Student: The target is a protein of the WXG100 family (about 100 residues, with a WXG motif).

Target sequence: MWGANVEELRGLGQTLQQKADEIRTTMQNLNSQIQGVPWEGPDAQQFKGSDWPAAQTQLNNVAQTLTDAGQKATQNAQQQEQASNG

Starting minibinder: MSKIVKRLAKQAEKTDNIRKLLAILLVLVAKLLGAKDPEEKAEVKKVAKKVKKKLKKVKKKKKKKKKGDDDDEEEEKMVSAASTIFDIVSEL

A model of the two together, with the target as the first chain:
């Protein structure tokens, strides 16, 4: 279904970028707050030293991928609009 | 990967701290994104749903006991955001 109309393509682009922002904001807030939580012991050190940083990287990468996809969907909408008018 | 998911599940059972549960949930969501094997995906998703369910229960119980606490509003926003992130990743 490559022939989605221009309005649908723009909507998809905006939704993808909105979701990326939600991911970034949530990770940023939790990273700040988790540092203040009393959490000690080997399990806590494994989580704070490895699990959490790895998750931040993966989720930030997903957020960037969604941003890029949203920008491409917007660009494709503009190209289809030009083709339809031209 | 099963070993780390079991450890995270046990950590979630030991705590009623909402911020710990949120962080654990987001680590599980990140693991879900990286899972290549359908069996691994199902295992991670199952544990993540369990943590999400507990997170909502703990939040409801805490809200029921407190009145006019500004921290509850921020926590509620983060709980909602984490749930949304899980839903998004589950569809990928």
């Amino acid at each position: 279904m490559w022939g989605a109309n221009v309005e649908e393509l723009r909507g998809l682009g905006q939704t993808l970028q909105q979701k990326a922002d939600e991911i970034r904001t949530t990770m940023q807030n939790l990273n700040s707050q988790i540092q203040g939580v009393p959490w000690e012991g080997p399990d806590a050190q494994q989580f704070k030293g490895s699990d959490w940083p790895a998750a931040q990287t993966q989720l930030n990468n997903v957020a960037q991928t969604l941003t890029d996809a949203g920008q491409k969907a917007t660009q494709n909408a503009q190209q289809q609009e030009q083709a339809s008018n031209g | 990967m099963s070993k780390i998911v079991k450890r995270l599940a046990k950590q979630a059972e030991k705590t009623d701290n909402i911020r710990k549960l949120l962080a654990i949930l987001l680590v599980l969501v990140a693991k879900l994104l990286g899972a290549k094997d359908p069996e691994e995906k199902a295992e991670v998703k199952k544990v993540a749903k369990k943590v999400k369910k507990k997170l909502k229960k703990v939040k409801k119980k805490k809200k029921k006991k407190k009145k006019g606490d500004d921290d509850d509003e921020e926590e509620e926003k983060m709980v909602s955001a984490a749930s949304t992130i899980f839903d998004i990743v589950s569809e990928l």

Tutor: Every structure and binding outcome here comes from computation, not experiment.

Student: The first trial makes the binder replacements Lys20Val and Gly34Gln. Lys20 rests on target Val37 and Trp39 and hydrogen-bonds to the Pro38 backbone, while Gly34 grazes target Gln58. Are they likely to hurt the interaction?

Tutor: No, the predicted interaction stays about the same, so the starting design remains the parent sequence. Val20 keeps the packing without the hydrogen bond, suggesting that bond is dispensable. Gln34 leans on target Gln58, but binder Ala30 loses that contact.

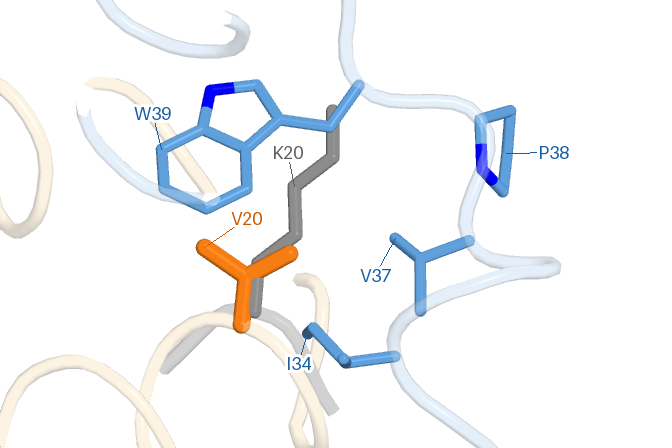
Lys20Val beside target Val37, Pro38 and Trp39, with the old side chain gray, the new one orange and target residues blue. These views use one predicted model apiece and draw its polar contacts as dashes; the text counts only contacts that most of the models share.

Student: What happens with Lys20Met and Ala30His? Ala30 sits against target Ala55 and Gln58.

Tutor: Predicted binding deteriorates. Met20 packs much as valine does, His30 adds target Ala54, and binder Arg7 leaves target Gln46. A ring may be too bulky where the helices lie close, though neither replacement is tested alone.

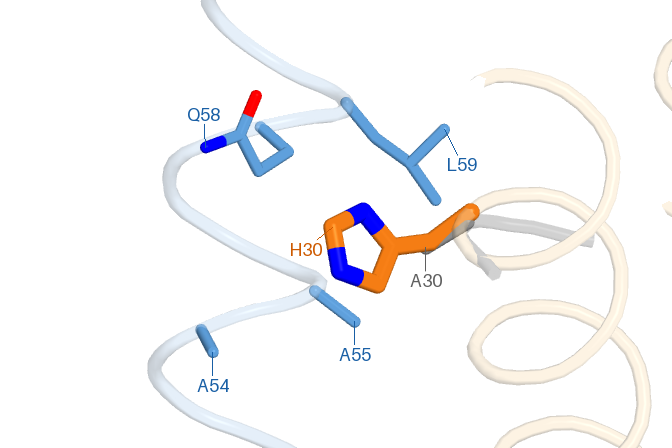
Ala30His with target Ala54, Ala55, Gln58 and Leu59.

Student: Do Ala81His and Ile85Asn tend to improve or spoil binding? In the binder's fourth helix, Ala81 skims target Thr26 and Ile85 lies on target Ile23.

Tutor: They are predicted to spoil it badly, leaving no reliable binding arrangement. Polar asparagine may be a poor partner for the target's isoleucine, or histidine may need too much room.

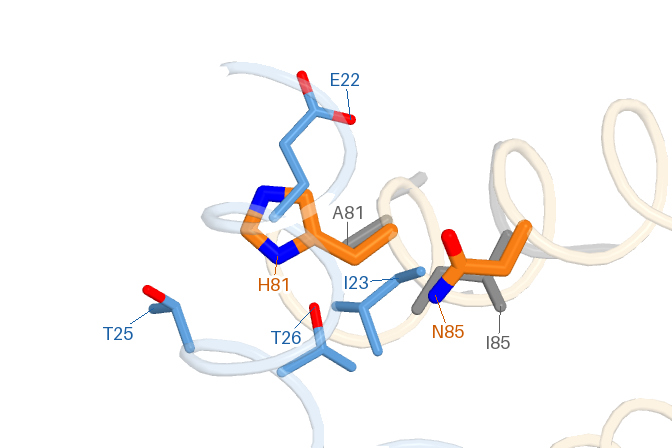
Ile85Asn and Ala81His laid onto the parent's pose, near target Glu22, Ile23 and Thr26.

Student: Characterise the effect of Arg7Gln with Ala23Val. Arg7 touches target Gln46 and forms a salt bridge with Asp51; Ala23 nestles among target Ile34, Phe47 and Trp52.

Tutor: Very unfavourable in the prediction, again without a trustworthy pose. Glutamine lacks the charge for a salt bridge, and branched valine may crowd those hydrophobic residues. Either could be responsible.

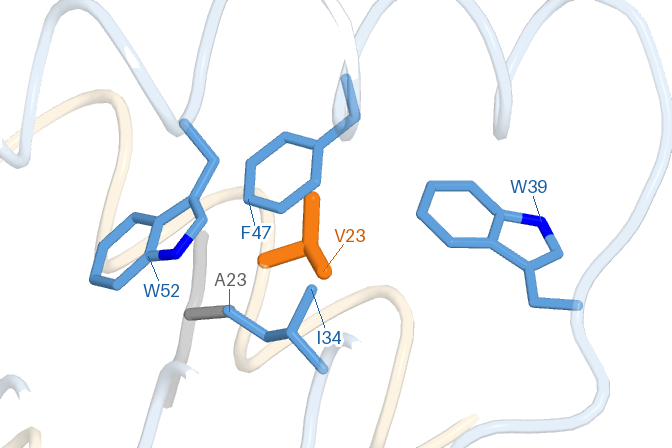
Ala23Val among target Ile34, Trp39, Phe47 and Trp52.

Student: And the outcome of Ile4Lys with Leu22Phe? Ile4 only brushes target Asp51, and Leu22 meets target Leu30.

Tutor: Impaired binding is predicted. Lys4 pairs with target Asp51, and Phe22 spreads over target Leu30, Gln33 and Ile34. But the binder shifts: its Arg7 loses both partners and its Leu8 leaves target Phe47. The new contacts seem to come at the expense of more useful ones.

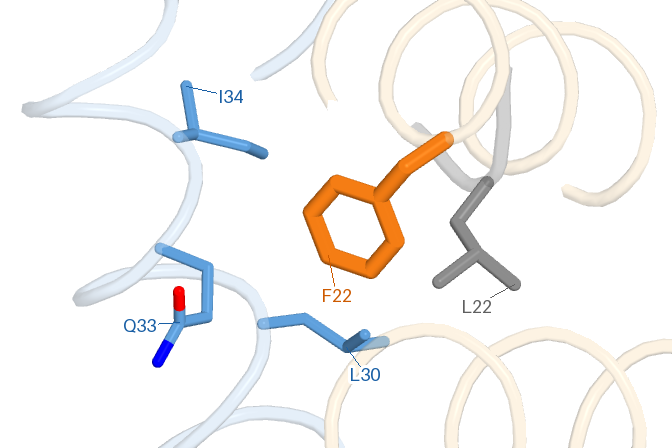
Leu22Phe against target Leu30, Gln33 and Ile34.

Student: Is binding better after Arg7Lys and Leu22Val, at the positions contacting target Asp51 and Leu30?

Tutor: No, it is predicted to be far worse. Lys7 finds no lasting partner, Val22 hardly reaches target Leu30, and the binder shifts, losing its Arg19 hydrogen bond to target Gln33. Both replacements keep their chemical class but are shorter, so reach may matter.

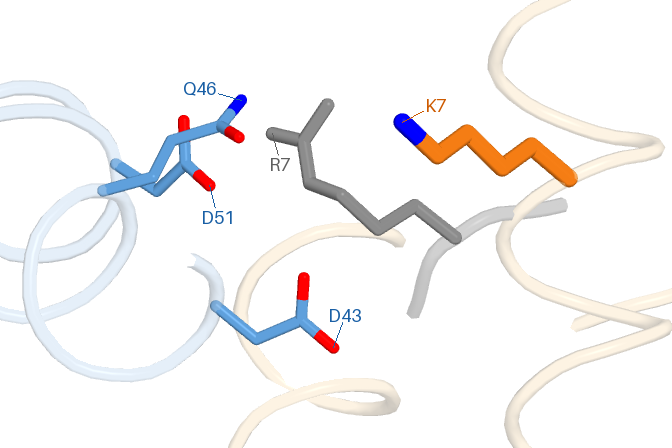
Arg7Lys near target Asp43, Gln46 and Asp51.

Student: Are Ala23Gly and Lys67Gly likely to hurt? Ala23 contacts target Ile34, Phe47 and Trp52, whereas Lys67 sits in a binder loop with no regular target partner.

Tutor: Yes, severely, according to the prediction, which settles on no dependable pose. Glycines add backbone flexibility and might loosen the binder, but this pair cannot show which replacement matters.

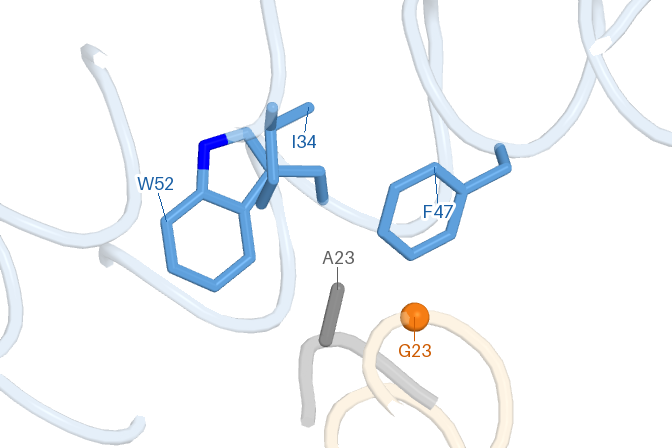
Ala23Gly with target Ile34, Phe47 and Trp52.

Student: What happens with Leu22Met and Glu74Gln? Leu22 lies on target Leu30, and Glu74 hydrogen-bonds to target Gln33.

Tutor: Predicted binding stays roughly level. Met22 keeps the leucine contact, plausibly because it is similarly long and hydrophobic. Gln74 only grazes target Asn29 and Gln33, while binder Met78 picks up Asn29. The lost hydrogen bond appears unimportant.

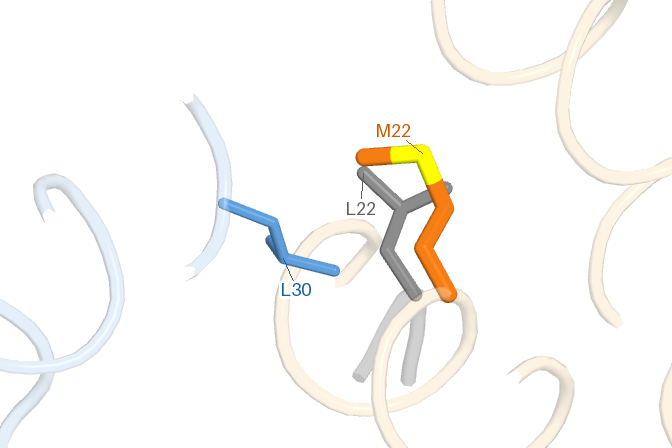
Leu22Met beside target Leu30.

Student: Do Asn17Asp and Leu33Ala improve or spoil binding? Asn17, in a loop, brushes target Val37, and Leu33 rests on target Val62.

Tutor: They improve it in the prediction, and both enter the parent sequence. Asp17 still only brushes target Val37, while Ala33 now meets target Gln58. A smaller side chain may let the binder's second helix settle better, but the contacts don't establish the cause.

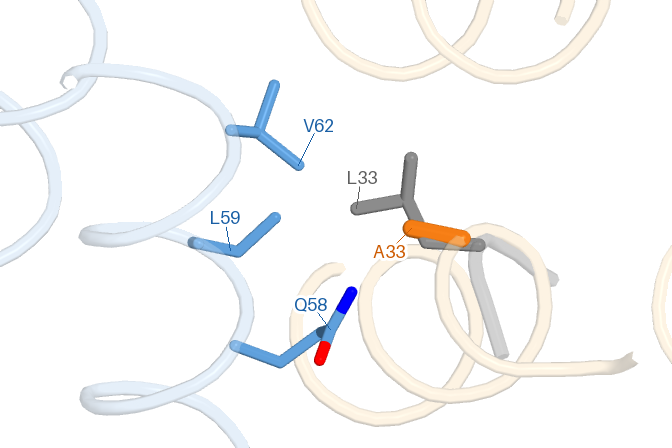
Leu33Ala near target Gln58, Leu59 and Val62.

Student: Characterise the effect of Lys20Arg with Ala23Gln. The old residues contact target Val37, Pro38 and Trp39, and target Ile34, Phe47 and Trp52, respectively.

Tutor: Unfavourable: predicted binding suffers. Arg20 retains only target Trp39. Gln23 keeps alanine's neighbours but brings a larger, polar group into hydrophobic surroundings, which is probably costly.

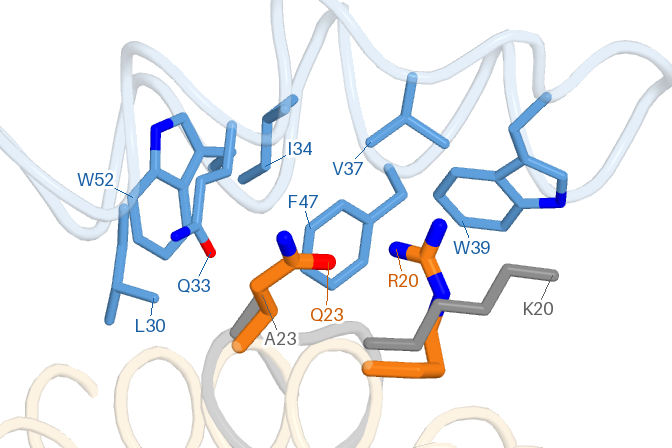
Ala23Gln and Lys20Arg with target Ile34, Val37, Trp39, Phe47 and Trp52.

Student: What is the outcome of Arg7Lys with Ala23Phe, altering the salt bridge to target Asp51 and that same hydrophobic site?

Tutor: Greatly impaired binding is predicted. Lys7 again has no stable partner. Phe23 reaches target Val37 and Trp39 but loses Trp52, and binder Leu8 and Lys20 shed contacts. The ring may wedge the surfaces apart, although losing arginine could also explain the result.

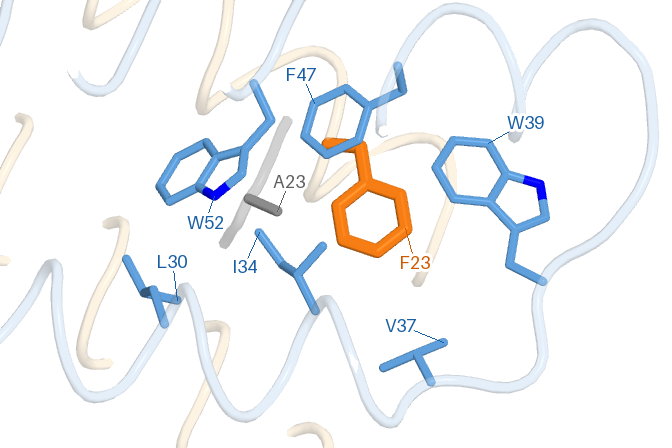
Ala23Phe among target Ile34, Val37, Trp39, Phe47 and Trp52.

Student: Is binding better after Val27Leu and Ala81Trp? Val27 fits against target Phe47, Asp51, Trp52 and Ala55, and Ala81 against target Glu22 and Thr26.

Tutor: No, the prediction is much worse. Leu27 loses target Trp52 and Ala55, Trp81 lies on target Thr26 and Asn29, and the binder's Arg7 salt bridge breaks. Extra bulk at either position plausibly prevents close approach.

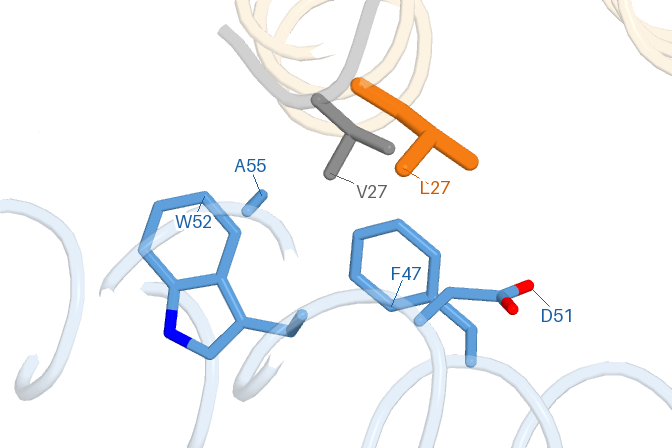
Val27Leu with target Phe47, Asp51, Trp52 and Ala55.

Student: Are Glu74His and Ile88Val likely to hurt? Glu74 bonds to target Gln33, and Ile88 leans on target Lys19.

Tutor: No, the modelled interaction hardly changes. His74 gives up the hydrogen bond, and Val88 still touches target Lys19. Both positions appear tolerant.

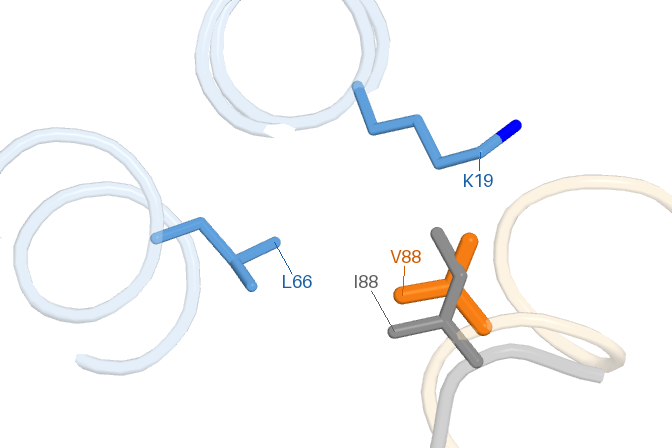
Ile88Val near target Lys19 and Leu66.

Student: What happens with Gln11His and Val27Phe? Gln11 lightly touches target Trp39, Asp43 and Phe47, and Val27 sits by target Phe47, Asp51, Trp52 and Ala55.

Tutor: Predicted binding deteriorates sharply. His11 gains a hydrogen bond to target Asp43, but Phe27 loses target Trp52, and binder Arg7 swaps target Asp51 for Asp43. As with leucine, the likely problem is too much volume at binder position 27.

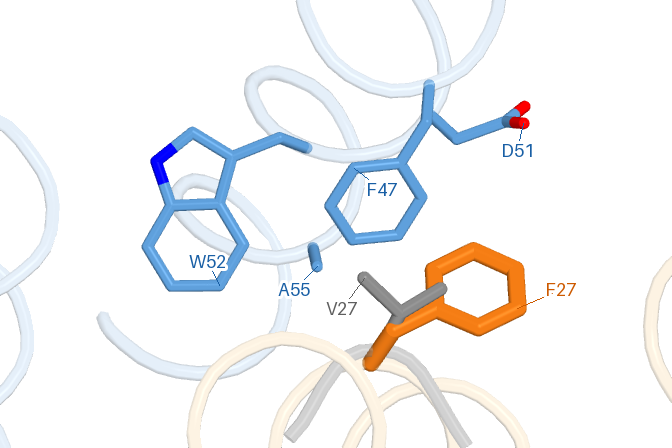
Val27Phe against target Phe47, Asp51, Trp52 and Ala55.

Student: Do Leu26Ala and Ala33Gly improve or spoil binding? Leu26 spans target Met27, Trp52 and Leu59, and Ala33 touches target Gln58.

Tutor: They are expected to spoil it. Ala26 keeps only target Trp52, and Gly33 merely skims target Gln58 and Val62. Leucine probably fills a hydrophobic space that alanine leaves empty, though the glycine may contribute.

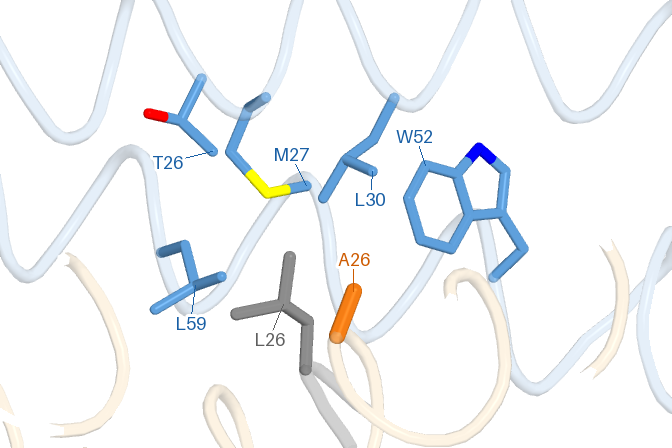
Leu26Ala with target Met27, Leu30, Trp52 and Leu59.

Student: Characterise the effect of Leu22Ala with Ala23Lys. These neighbours face target Leu30 and the target's Ile34, Phe47 and Trp52 cluster.

Tutor: Strongly unfavourable, as predicted. Ala22 no longer holds any contact, and Lys23 stretches among target Ile34, Val37, Trp39 and Phe47. The pair likely removes useful packing while pushing a long, charged chain into a nonpolar site.

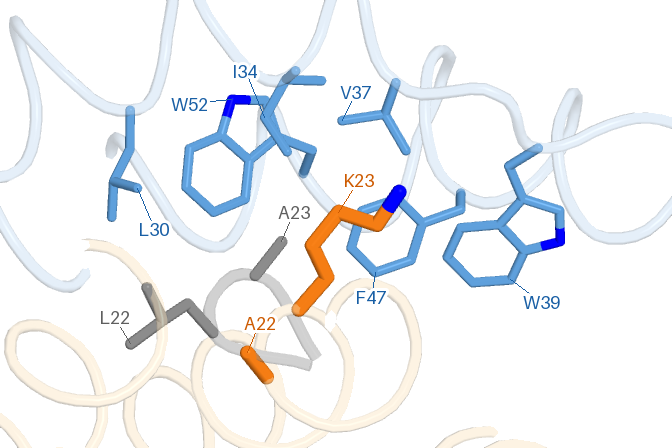
Ala23Lys and Leu22Ala near target Leu30, Ile34, Trp39 and Phe47.

Student: What is the outcome of Lys20Ile with Ile88Thr? Lys20 contacts target Val37, Pro38 and Trp39, and Ile88 contacts target Lys19.

Tutor: Improved binding is predicted, and both join the parent sequence. Ile20 packs against target Val37 and Trp39 without the backbone bond, Thr88 stays on target Lys19, and binder Lys14 gains a salt bridge to target Asp43. Isoleucine may suit that hydrophobic loop and threonine its polar neighbour, but the credit can't be divided.

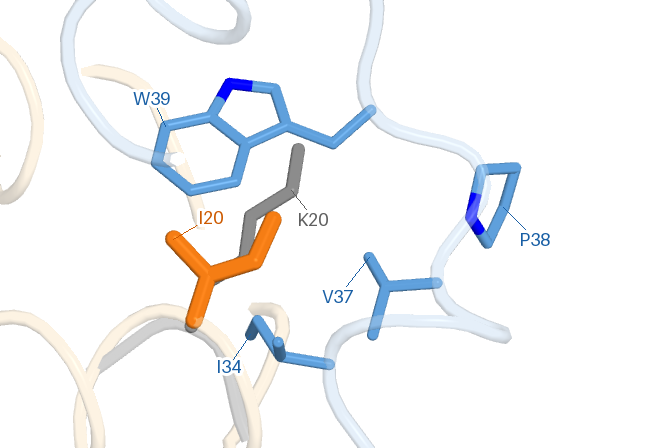
Lys20Ile beside target Ile34, Val37, Pro38 and Trp39.

Student: Is binding better after Ala23Gly and Val27Ser? Ala23 now touches target Leu30, Ile34, Phe47 and Trp52, and Val27 touches target Phe47, Asp51, Trp52 and Ala55.

Tutor: Better, yes, by the prediction, and both are carried forward. Each new residue only lightly touches the old partners, while binder Ala81 regains target Thr26. Contacts alone don't explain the gain; perhaps small residues one helical turn apart make room for the target's aromatic rings. Ala23Gly fared badly alongside Lys67Gly in an earlier parent, so its effect seems to depend on context.

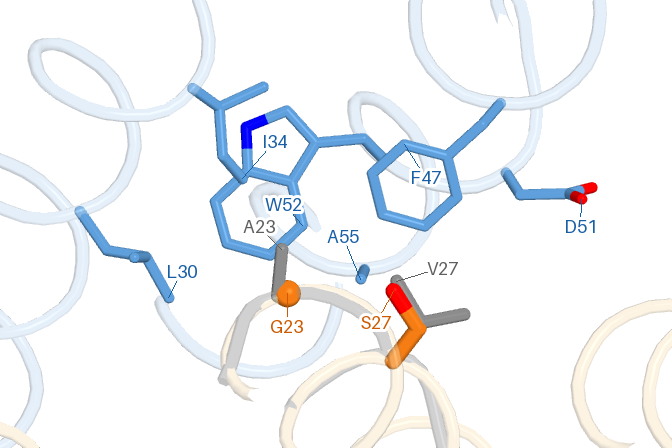
Ala23Gly and Val27Ser facing target Ile34, Phe47, Asp51 and Trp52.

Student: Are Lys10Arg and Glu39Lys likely to hurt? Neither binder residue has a persistent target contact.

Tutor: No, predicted binding stays about the same, and the parent sequence is kept. Neither new residue engages the target, which probably explains why even a charge reversal matters little.

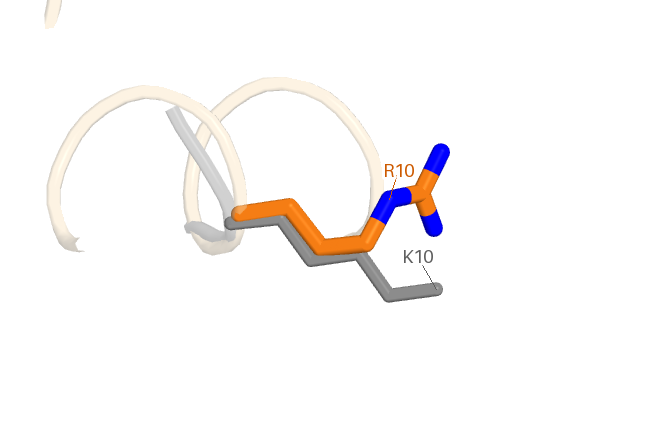
Lys10Arg, with no target residue close enough to be drawn.

Student: Which design is best overall?

Tutor: The one carrying Asn17Asp, Lys20Ile, Ala23Gly, Val27Ser, Leu33Ala and Ile88Thr. It is predicted to bind far better than the start, with a confidently modelled interface.

Final sequence: MSKIVKRLAKQAEKTDDIRILLGILLSLVAKLAGAKDPEEKAEVKKVAKKVKKKLKKVKKKKKKKKKGDDDDEEEEKMVSAASTIFDTVSEL

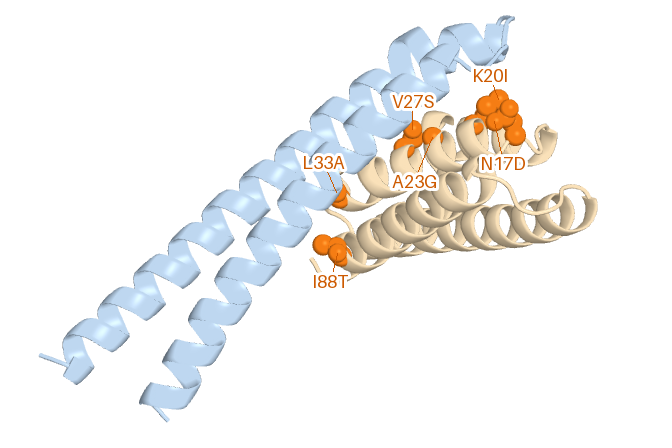
The final complex, with the target pale blue, the binder pale orange and side chains that differ from the start as orange spheres.

Student: What does this target want from a binder?

Tutor: Since the replacements come in pairs, single-position lessons are inferences. The predictions favour small residues along the binder's second helix: glycine at 23 together with serine at 27, facing target Phe47 and Trp52, and alanines at 30 and 33 by target Gln58. Around these they favour hydrophobic side chains: Ile20 on target Val37 and Trp39, leucine or methionine at 22 on target Leu30, and Leu26 on target Met27.

In the binder's first helix, they favour Arg7 paired with target Asp51, Lys14 with target Asp43, and Leu8 on target Phe47. In the fourth, they favour a small Ala81 by target Thr26, a hydrophobic Ile85 on target Ile23, and Thr88, which hydrogen-bonds to target Lys19.

They argue against enlarging binder positions 23, 27, 30 or 81, shortening Leu22 or Leu26, or replacing Arg7, even with lysine.